# Mutations in a nanobody against a DUF4406 domain-containing protein

The starting design is a 114-residue nanobody (VHH) whose CDR2 and CDR3 loops lie against helices and adjoining loops of its target, a DUF4406 domain-containing protein from an uncultured Selenomonas species. No design here has been made or assayed, and all structures and binding effects are computed.

Target sequence: MKKYYLSHPYTGNETENIASARRKKVMIQASCTDALVINPLDFFLGIDEVLTHAEVMEKAIFLLKDCDAMILCAGWQDSKGCQEEDVYAKENGIGVIPFSKWDMGACS

Starting nanobody: QVQLQESGGGLVQAGGSLRLSCAASGSNLANSVVGWYRQAPGKQREFVAISFKGRTDYAGSVKGRFTISRDNAKNTVYLQMNSLEPEDTAVYYCNVEAYSADYWGQGTQVTVSA

The predicted pose of the binder on its target:
């Protein structure tokens, strides 16, 4: 079973970013029923109030490190978290796929 | 450079219908993530609808009344808005995600009178 990590901006417009990430997770997950789409915002909602950015990112990287690919969402260029995830993925040989280039038939 | 132009807004009475259009140049919308957002005075911009490769989703407040669709021949995305309510009054924005870039139109005003 493949694991795909969804990298989506959070900070700035948190309510819409959370909702947007969930919509994109559902779209990918529905196109690939024999895989798991991991949305780190599902795990860390509210936790950013009690953890530092570095502590949240350590846990996010823990999820990403074992994924088969990372799906990178629009707005990542202005997101510190997405940029950190992108650097990690590239340094560790994890393929990076823009969300708009996701092949809906990839897993059927 | 992707350019987006919304049209089709205007004044309509409650219960009426409008169809918004978003014409694109500089990108093929067929393979893009397209969406509609709206912003009422004094409020944050809110999600209305999204379409990507045969999948759609809607905000709960518009589900069943609004329909997003595309015309690939015209490189245009539409928002059909039925059973309009005064609370639907807002500036409506077209949004397109192409590759790693995010594009917005300038907006079209929709006003729903009681």
């Amino acid at each position: 079973m493949k694991k795909y990590y969804l990298s989506h901006p959070y900070t700035g417009n948190e309510t819409e970013n959370i909702a947007s990430a969930r919509r994109k997770k559902v779209m990918i997950q529905a196109s690939c029923t024999d895989a798991l789409v991991i949305n780190p915002l599902d795990f860390f909602l509210g936790i950013d109030e009690v953890l530092t950015h570095a502590e949240v990112m350590e846990k996010a990287i823990f999820l990403l490190k074992d994924c088969d690919a990372m799906i990178l969402c629009a707005g990542w260029q202005d997101s510190k978290g997405c940029q950190e995830e992108d650097v990690y993925a590239k340094e560790n040989g994890i393929g990076v796929i823009p969300f708009s280039k996701w092949d809906m038939g990839a897993c059927s | 450079q992707v350019q987006l132009q919304e049209s089709g807004g205007g004044l309509v009475q409650a219960g009426g219908s409008l169809r918004l259009s978003c014409a694109a140049s500089g990108s093929n919308l067929a393979n893009s993530v397209v969406g509609w957002y709206r912003q009422a005075p004094g409020k944050q911009r809110e999600f209305v609808a999204i379409s990507f490769k045969g999948r759609t989703d809607y905000a709960g407040s518009v589900k069943g009344r609004f329909t997003i669709s595309r015309d690939n021949a015209k490189n245009t995305v539409y928002l059909q808005m039925n059973s309009l309510e005064p609370e639907d009054t807002a500036v409506y924005y077209c949004n397109v995600e192409a590759y790693s870039a995010d594009y917005w139109g300038q907006g079209t005003q929709v006003t729903v009178s009681a």

Residues are numbered sequentially along each chain, not by an antibody scheme. Mutations are always in the binder, and target residues are labelled as such.

In CDR2, I50 and R55 rest against target M27, while F52 meets target F99, S100 and M104. In CDR3, E97 forms a salt bridge with target K24, and the following residues run past target A74, Q77, S100 and K101. V33 in CDR1 and F47 in the framework lean on target F99 and R23, respectively.

## 1. F52K/Y99D/S100Y

F52 lies against target F99, S100 and M104. Y99 rests on target K101 and makes a backbone hydrogen bond to target S100, and binder S100 makes one to target Q77.

The mutant is predicted to bind better and becomes the best design so far. K52 hydrogen-bonds to the backbone of target F99, S100 and W102, although K53 loses its own bond to W102. D99 forms a salt bridge with target K101, and Y100 covers target L72, W76 and P98. Each change looks chemically suitable, but their contributions cannot be separated.

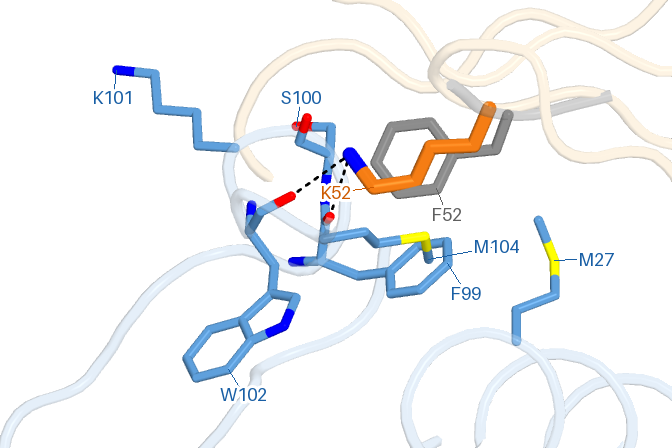
F52K beside target F99, S100, W102 and M104, with the old side chain in gray, the new one in orange and target residues in blue. These views use one predicted model apiece and draw its polar contacts as dashes; the discussion ignores those that don't recur across predictions.

## 2. K52E/E97H/D99Q

K52 bonds to the target backbone, while E97 and D99 pair with target K24 and K101.

Predicted binding is greatly reduced, and no reliable pose emerges. Glutamate cannot donate hydrogen bonds to backbone carbonyls as lysine can, and both acidic partners for the target lysines are gone, which may together explain the loss.

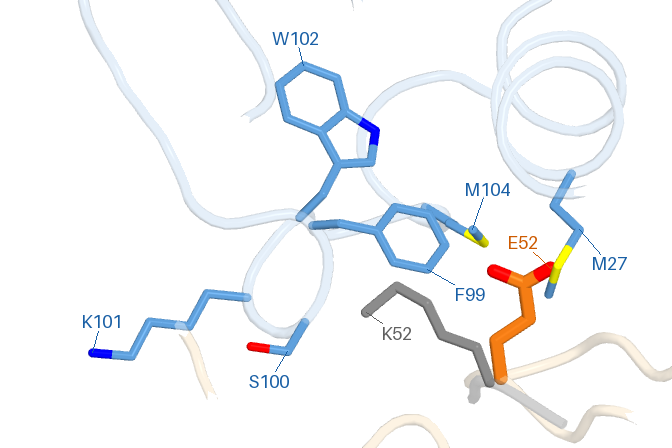
K52E, overlaid on the earlier design's pose, near target F99, S100 and W102.

## 3. N31R/V33T/D57S

V33 sits against target F99 and S100. N31 only grazes target S100, as D57 does target R23.

The calculation strongly disfavors this mutant and cannot place it with confidence. Threonine puts a hydroxyl into a nonpolar contact, but the old contacts hardly explain so large an effect.

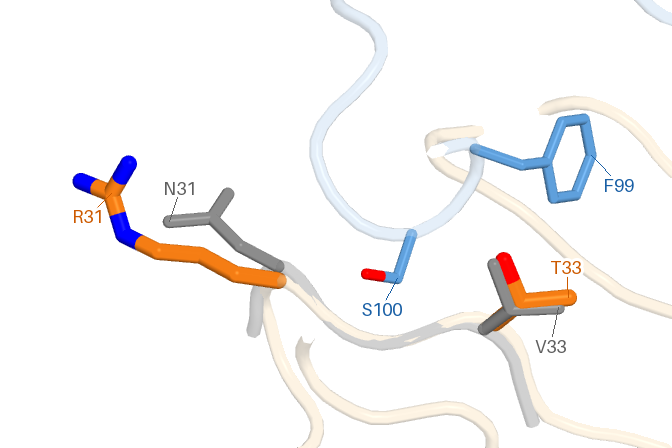
V33T and N31R near target F99 and S100.

## 4. N31Y/Y100W/A101L

Y100 covers target L72, W76 and P98, whereas N31 and A101 merely brush target S100 and A74.

The predicted effect is negative. W100 keeps the tyrosine's contacts and reaches target V96, while Y31 and L101 stay peripheral. The contacts offer no clear cause, but added bulk brings no predicted gain here.

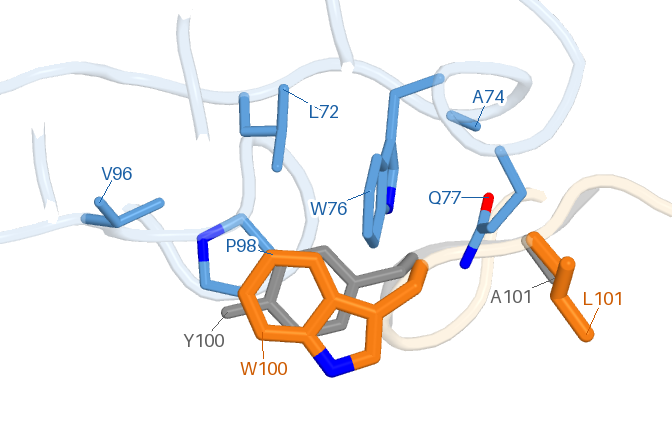
Y100W and A101L with target L72, A74, W76, Q77, V96 and P98.

## 5. K52G/A98S/Y100M

K52 bonds to the backbone of target F99, S100 and W102. A98 skims target S100, and Y100 lies over target L72, W76 and P98.

This mutant is predicted to bind much worse. M100 and S98 roughly preserve the old contacts, but G52 makes only a faint one with target M27. K53 picks up backbone bonds to target S100 and W102, while V33 loses contact with target S100 and I50 with target M27. Removal of the K52 side chain is the likeliest cause.

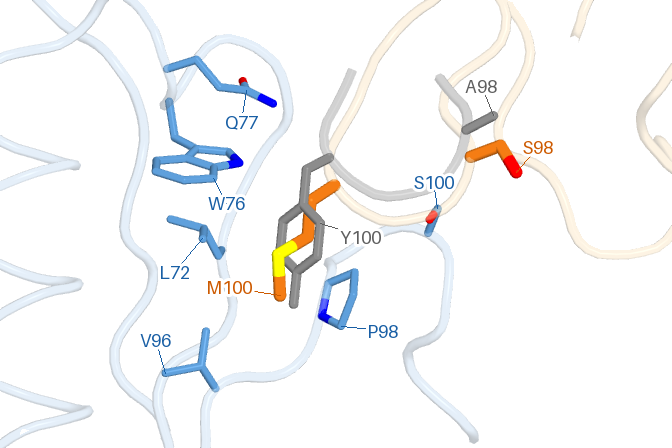
Y100M and A98S with target L72, W76, P98 and S100.

## 6. E97P/Y100N/D102K

E97 pairs with target K24, Y100 covers the patch around target W76, and D102 rests on target A74.

The predicted effect is strongly negative, with no dependable pose. Proline removes the salt bridge and constrains the backbone, and asparagine offers little nonpolar surface; either could be responsible.

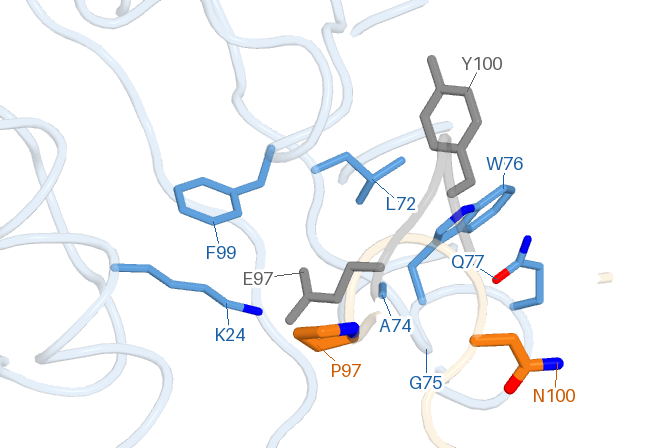
Y100N and E97P, overlaid on the earlier design's pose, near target K24, A74 and W76.

## 7. E97L/A98N/D102E

E97 and D102 both touch target A74, with E97 also bridging to target K24. A98 is marginally in contact with target S100.

Predicted binding falls sharply, and the binder's placement is uncertain. D102E conserves charge, so suspicion falls mainly on leucine's inability to pair with the target lysine.

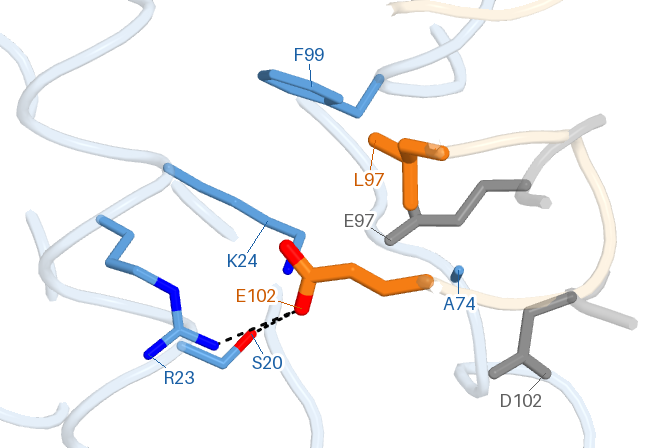
E97L and D102E near target R23, K24 and A74.

## 8. I50M/K52R/E97I

I50 leans on target M27, K52 bonds to the target backbone, and E97 pairs with target K24.

The mutant is heavily disfavored by the calculation, which finds no convincing pose. The first two mutations are fairly conservative, although arginine may not fit where lysine does. Loss of the E97 charge is again a plausible cause.

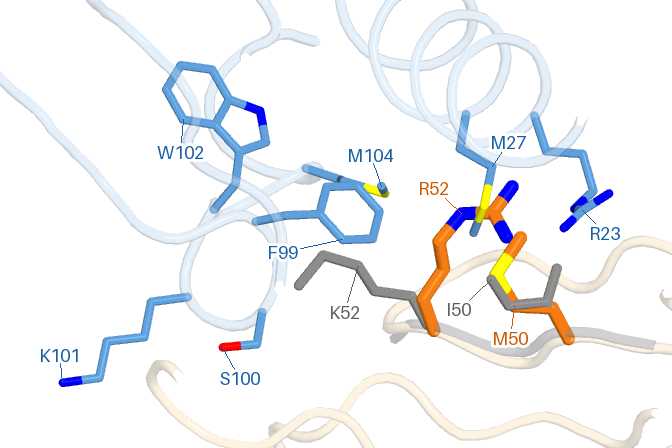
K52R and I50M, overlaid on the earlier design's pose, near target M27, F99 and W102.

## 9. R55K/E97Y/A101N

R55 rests against target S31, E97 bridges to target K24, and A101 grazes target A74.

Predicted binding is much reduced, and the complex cannot be modelled reliably. Tyrosine is bulky and uncharged, so it probably substitutes poorly for the glutamate.

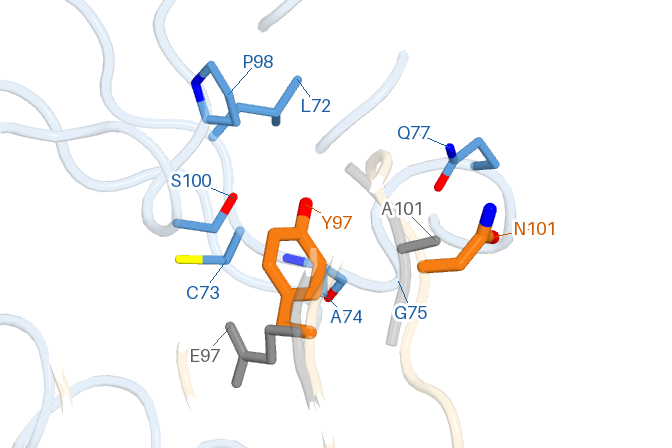
E97Y and A101N, overlaid on the earlier design's pose, near target A74, G75 and Q77.

## 10. K52E/R55M/D57E

K52 bonds to the backbone of target F99, S100 and W102, R55 contacts target S31, and D57 brushes target R23.

The mutant is predicted to bind worse. E52 retains only a contact with target F99. M55 spreads over target M27, S31 and M104, and E57 lightly touches target R23, V26 and M27. The lost backbone bonds probably outweigh the new packing. Since a pose survives here, K52E alone may not explain mutant 2.

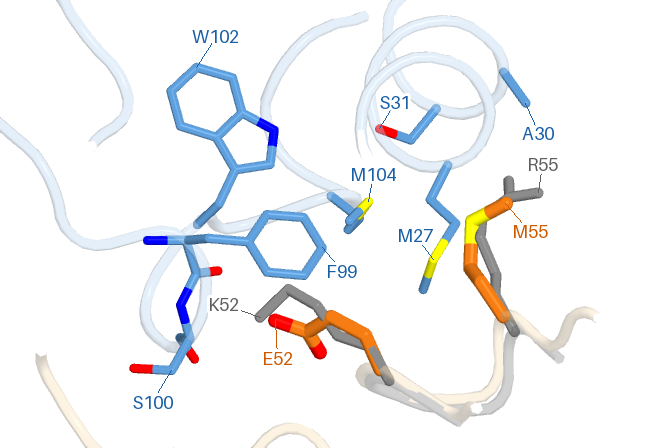
K52E and R55M with target M27, S31, F99 and M104.

## 11. E97Y/A101M/D102I

All three original residues lie by target A74, and E97 also pairs with target K24.

The predicted effect is large and negative, with no trustworthy pose. Replacing both acids with uncharged residues probably suits the neighborhood of the target lysine poorly.

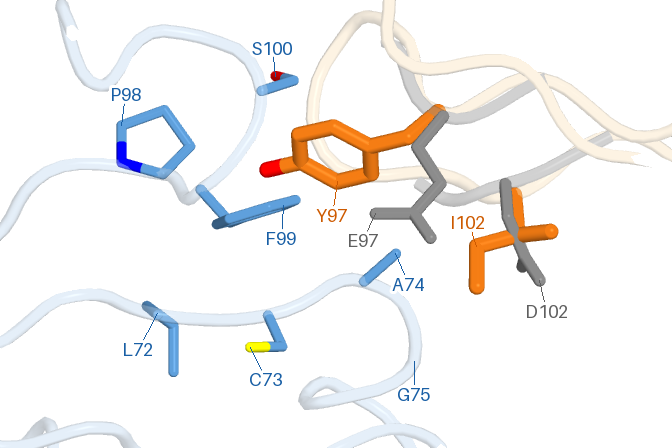
E97Y and D102I, overlaid on the earlier design's pose, near target A74, P98 and F99.

## 12. K53G/A98D/A101Y

K53 forms a salt bridge with target D103. A98 and A101 have only glancing contacts with target S100 and A74.

The calculation favors this mutant, which replaces mutant 1 as the best design so far. Y101 lies against target Q77, D98 sits loosely by target S100 and K101, and R55 gains contact with target M104. G53 gives up the salt bridge, which is apparently dispensable. The new aromatic contact and an extra acid near a target lysine may both help.

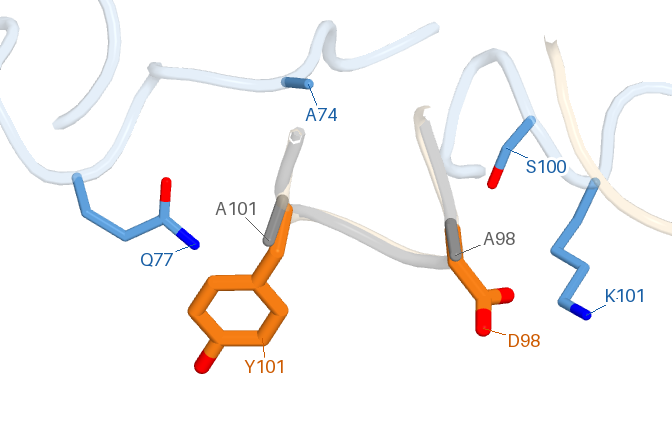
A101Y and A98D with target A74, Q77, S100 and K101.

## 13. I50F/Y100W/Y101E

I50 contacts target M27, Y100 covers target L72, W76 and P98, and Y101 rests on target Q77.

Predicted binding is reduced. F50 still meets target M27, W100 extends to target V96 and I97, and E101 hydrogen-bonds to target Q77, but R55 loses its bond to the backbone of target A30. As in mutant 4, tryptophan's wider reach comes without a predicted benefit, though neither mutant isolates it.

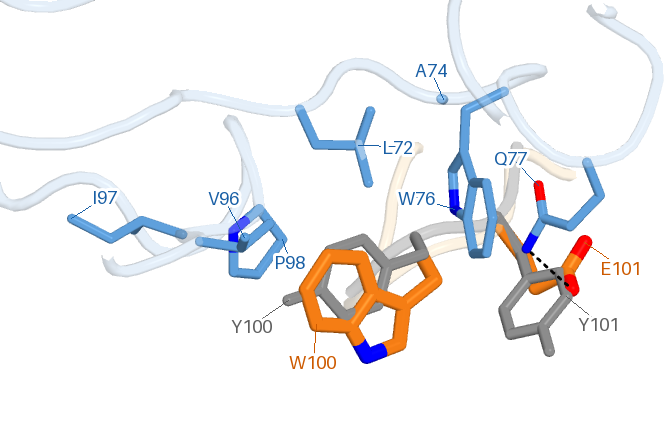
Y100W and Y101E with target W76, Q77, V96, I97 and P98.

## 14. D57L

D57 lies at the edge of contact with target R23.

The predicted effect is positive, and the mutation is carried forward. L57 nestles against target R23, V26 and M27, and Y101 gains a hydrogen bond to target Q77. This face of the target helix offers nonpolar surface, including the arginine's aliphatic stem, which probably suits leucine better than an acid.

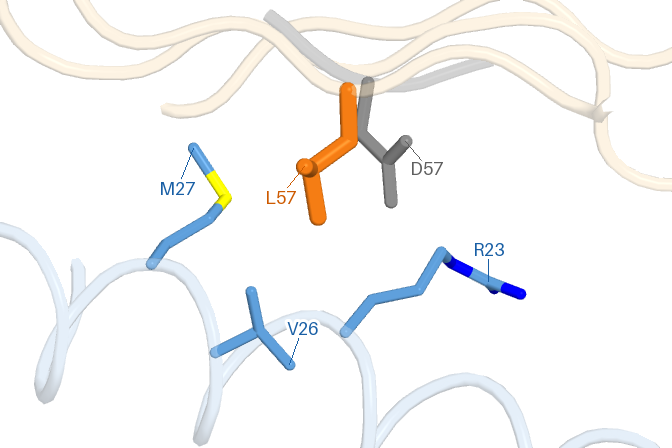
D57L with target R23, V26 and M27.

## 15. N31L/D99N/Y101R

N31 grazes target S100. D99 forms a salt bridge with target K101 and hydrogen-bonds to target W76 and S100, while Y101 bonds to target Q77.

This mutant is predicted to bind far worse. L31 reaches target M104, which K52 no longer contacts. N99 has a hydrogen bond to target K101 in place of the salt bridge, and R101 only skims target A74 and Q77. The weakened polar contacts of CDR3 are a likely cause.

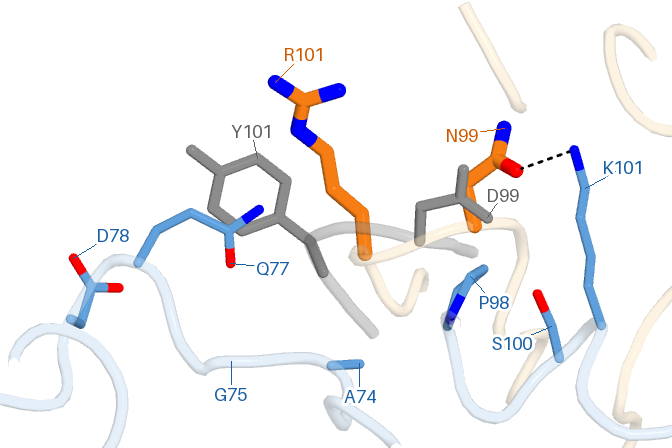
D99N and Y101R with target A74, Q77, S100 and K101.

## 16. N31T/E97M/D99F

N31 is peripheral, near target S100, while E97 and D99 pair with target K24 and K101.

The calculation disfavors the mutant by a wide margin and yields no credible pose. Both target lysines lose their acidic partners to nonpolar residues, which probably accounts for the result.

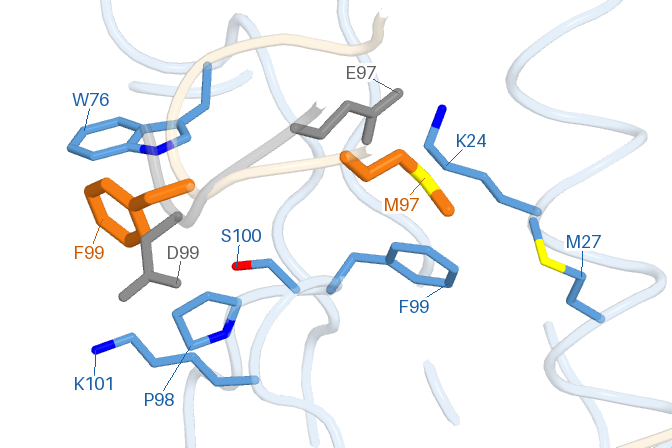
D99F and E97M near target K24, W76 and K101.

## 17. N31Y/S51D/R55K

N31 and S51 brush target S100 and M27. R55 bonds to the backbone of target A30 and lies along target S31 and M104.

The predicted effect is negative. Y31 remains marginal, D51 has no persistent target contact, and K55 keeps only target M104. Reduced contact around target A30 and S31 may contribute, as may the new charge at binder position 51.

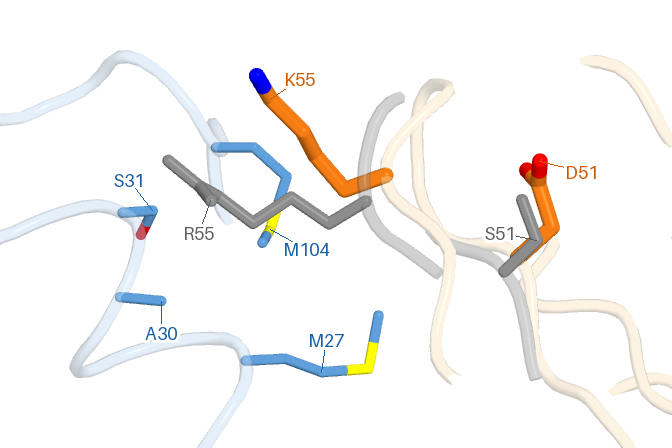
R55K and S51D with target M27, A30, S31 and M104.

## 18. G54R/R55V/D102K

G54 has no stable target contact, R55 bonds to the backbone of target A30, and D102 skims target A74.

Predicted binding is improved, making this the best design so far. R54 hydrogen-bonds to the backbone of target S31 and M104, and V55 sits against target M27, S31 and M104. Y37 gains a bond to target E16, and K52 a contact with target W102. Positions 54 and 55 appear to divide the polar and nonpolar roles between them. K102 lies near the like-charged target K24, so it may be merely tolerated.

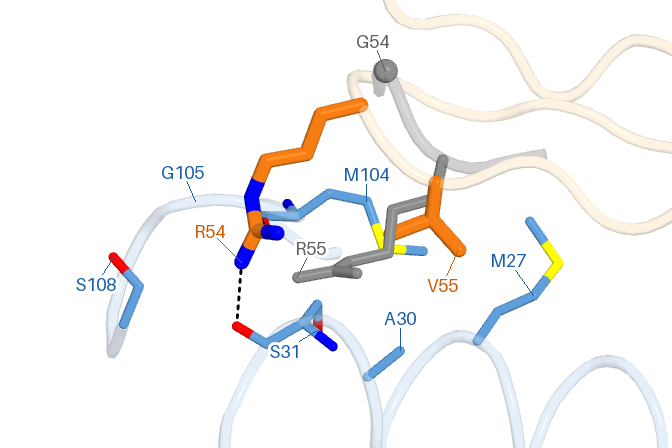
R55V and G54R with target M27, A30, S31 and M104.

## 19. E97S

E97 forms its salt bridge with target K24 and touches target A74.

The mutant is predicted to bind much worse and is not kept. S97 only grazes target A74 and S100, and Y101 loses its bond to target Q77. This single mutation isolates position 97 and suggests that loss of the salt bridge also contributed to the large predicted drops in every earlier mutant lacking E97.

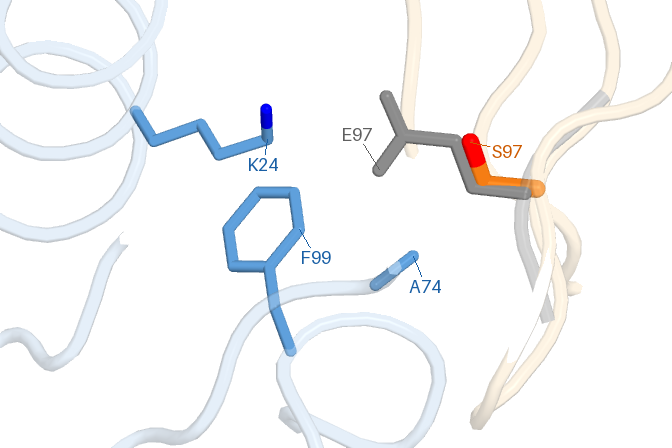
E97S with target K24, A74 and F99.

## What the predictions favor

The best design overall is mutant 18, which carries F52K/K53G/G54R/R55V/D57L/A98D/Y99D/S100Y/A101Y/D102K. It is predicted to bind far better than the starting design, and its interface is modelled with confidence.

Final nanobody: QVQLQESGGGLVQAGGSLRLSCAASGSNLANSVVGWYRQAPGKQREFVAISKGRVTLYAGSVKGRFTISRDNAKNTVYLQMNSLEPEDTAVYYCNVEDDYYKYWGQGTQVTVSA

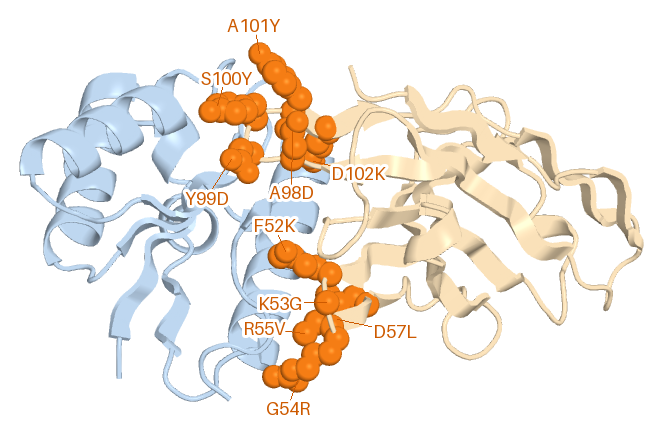
The whole final complex, with the target in pale blue, the binder in pale orange and side chains that differ from the start as orange spheres.

The predictions favor acidic residues opposite the target's lysines: E97 for target K24 and, less directly established, D99 for target K101. They also favor long, basic hydrogen-bond donors, K52 and R54, against the exposed target backbone at S100, W102, S31 and M104.

Aliphatic side chains at binder positions 50, 55 and 57 suit the surface around target M27, with L57 supported by a single mutation. Tyrosines at 100 and 101 suit the loop bearing target W76 and Q77. V33 against target F99, and framework Y37 and F47 against target R23, complete the modelled interface.

The calculations argue most strongly against replacing E97. Mutants that neutralize D99, put glycine or glutamate at 52, or enlarge Y100 to tryptophan are also disfavored, as are all those that change N31, although these mutations were only examined in combination with others.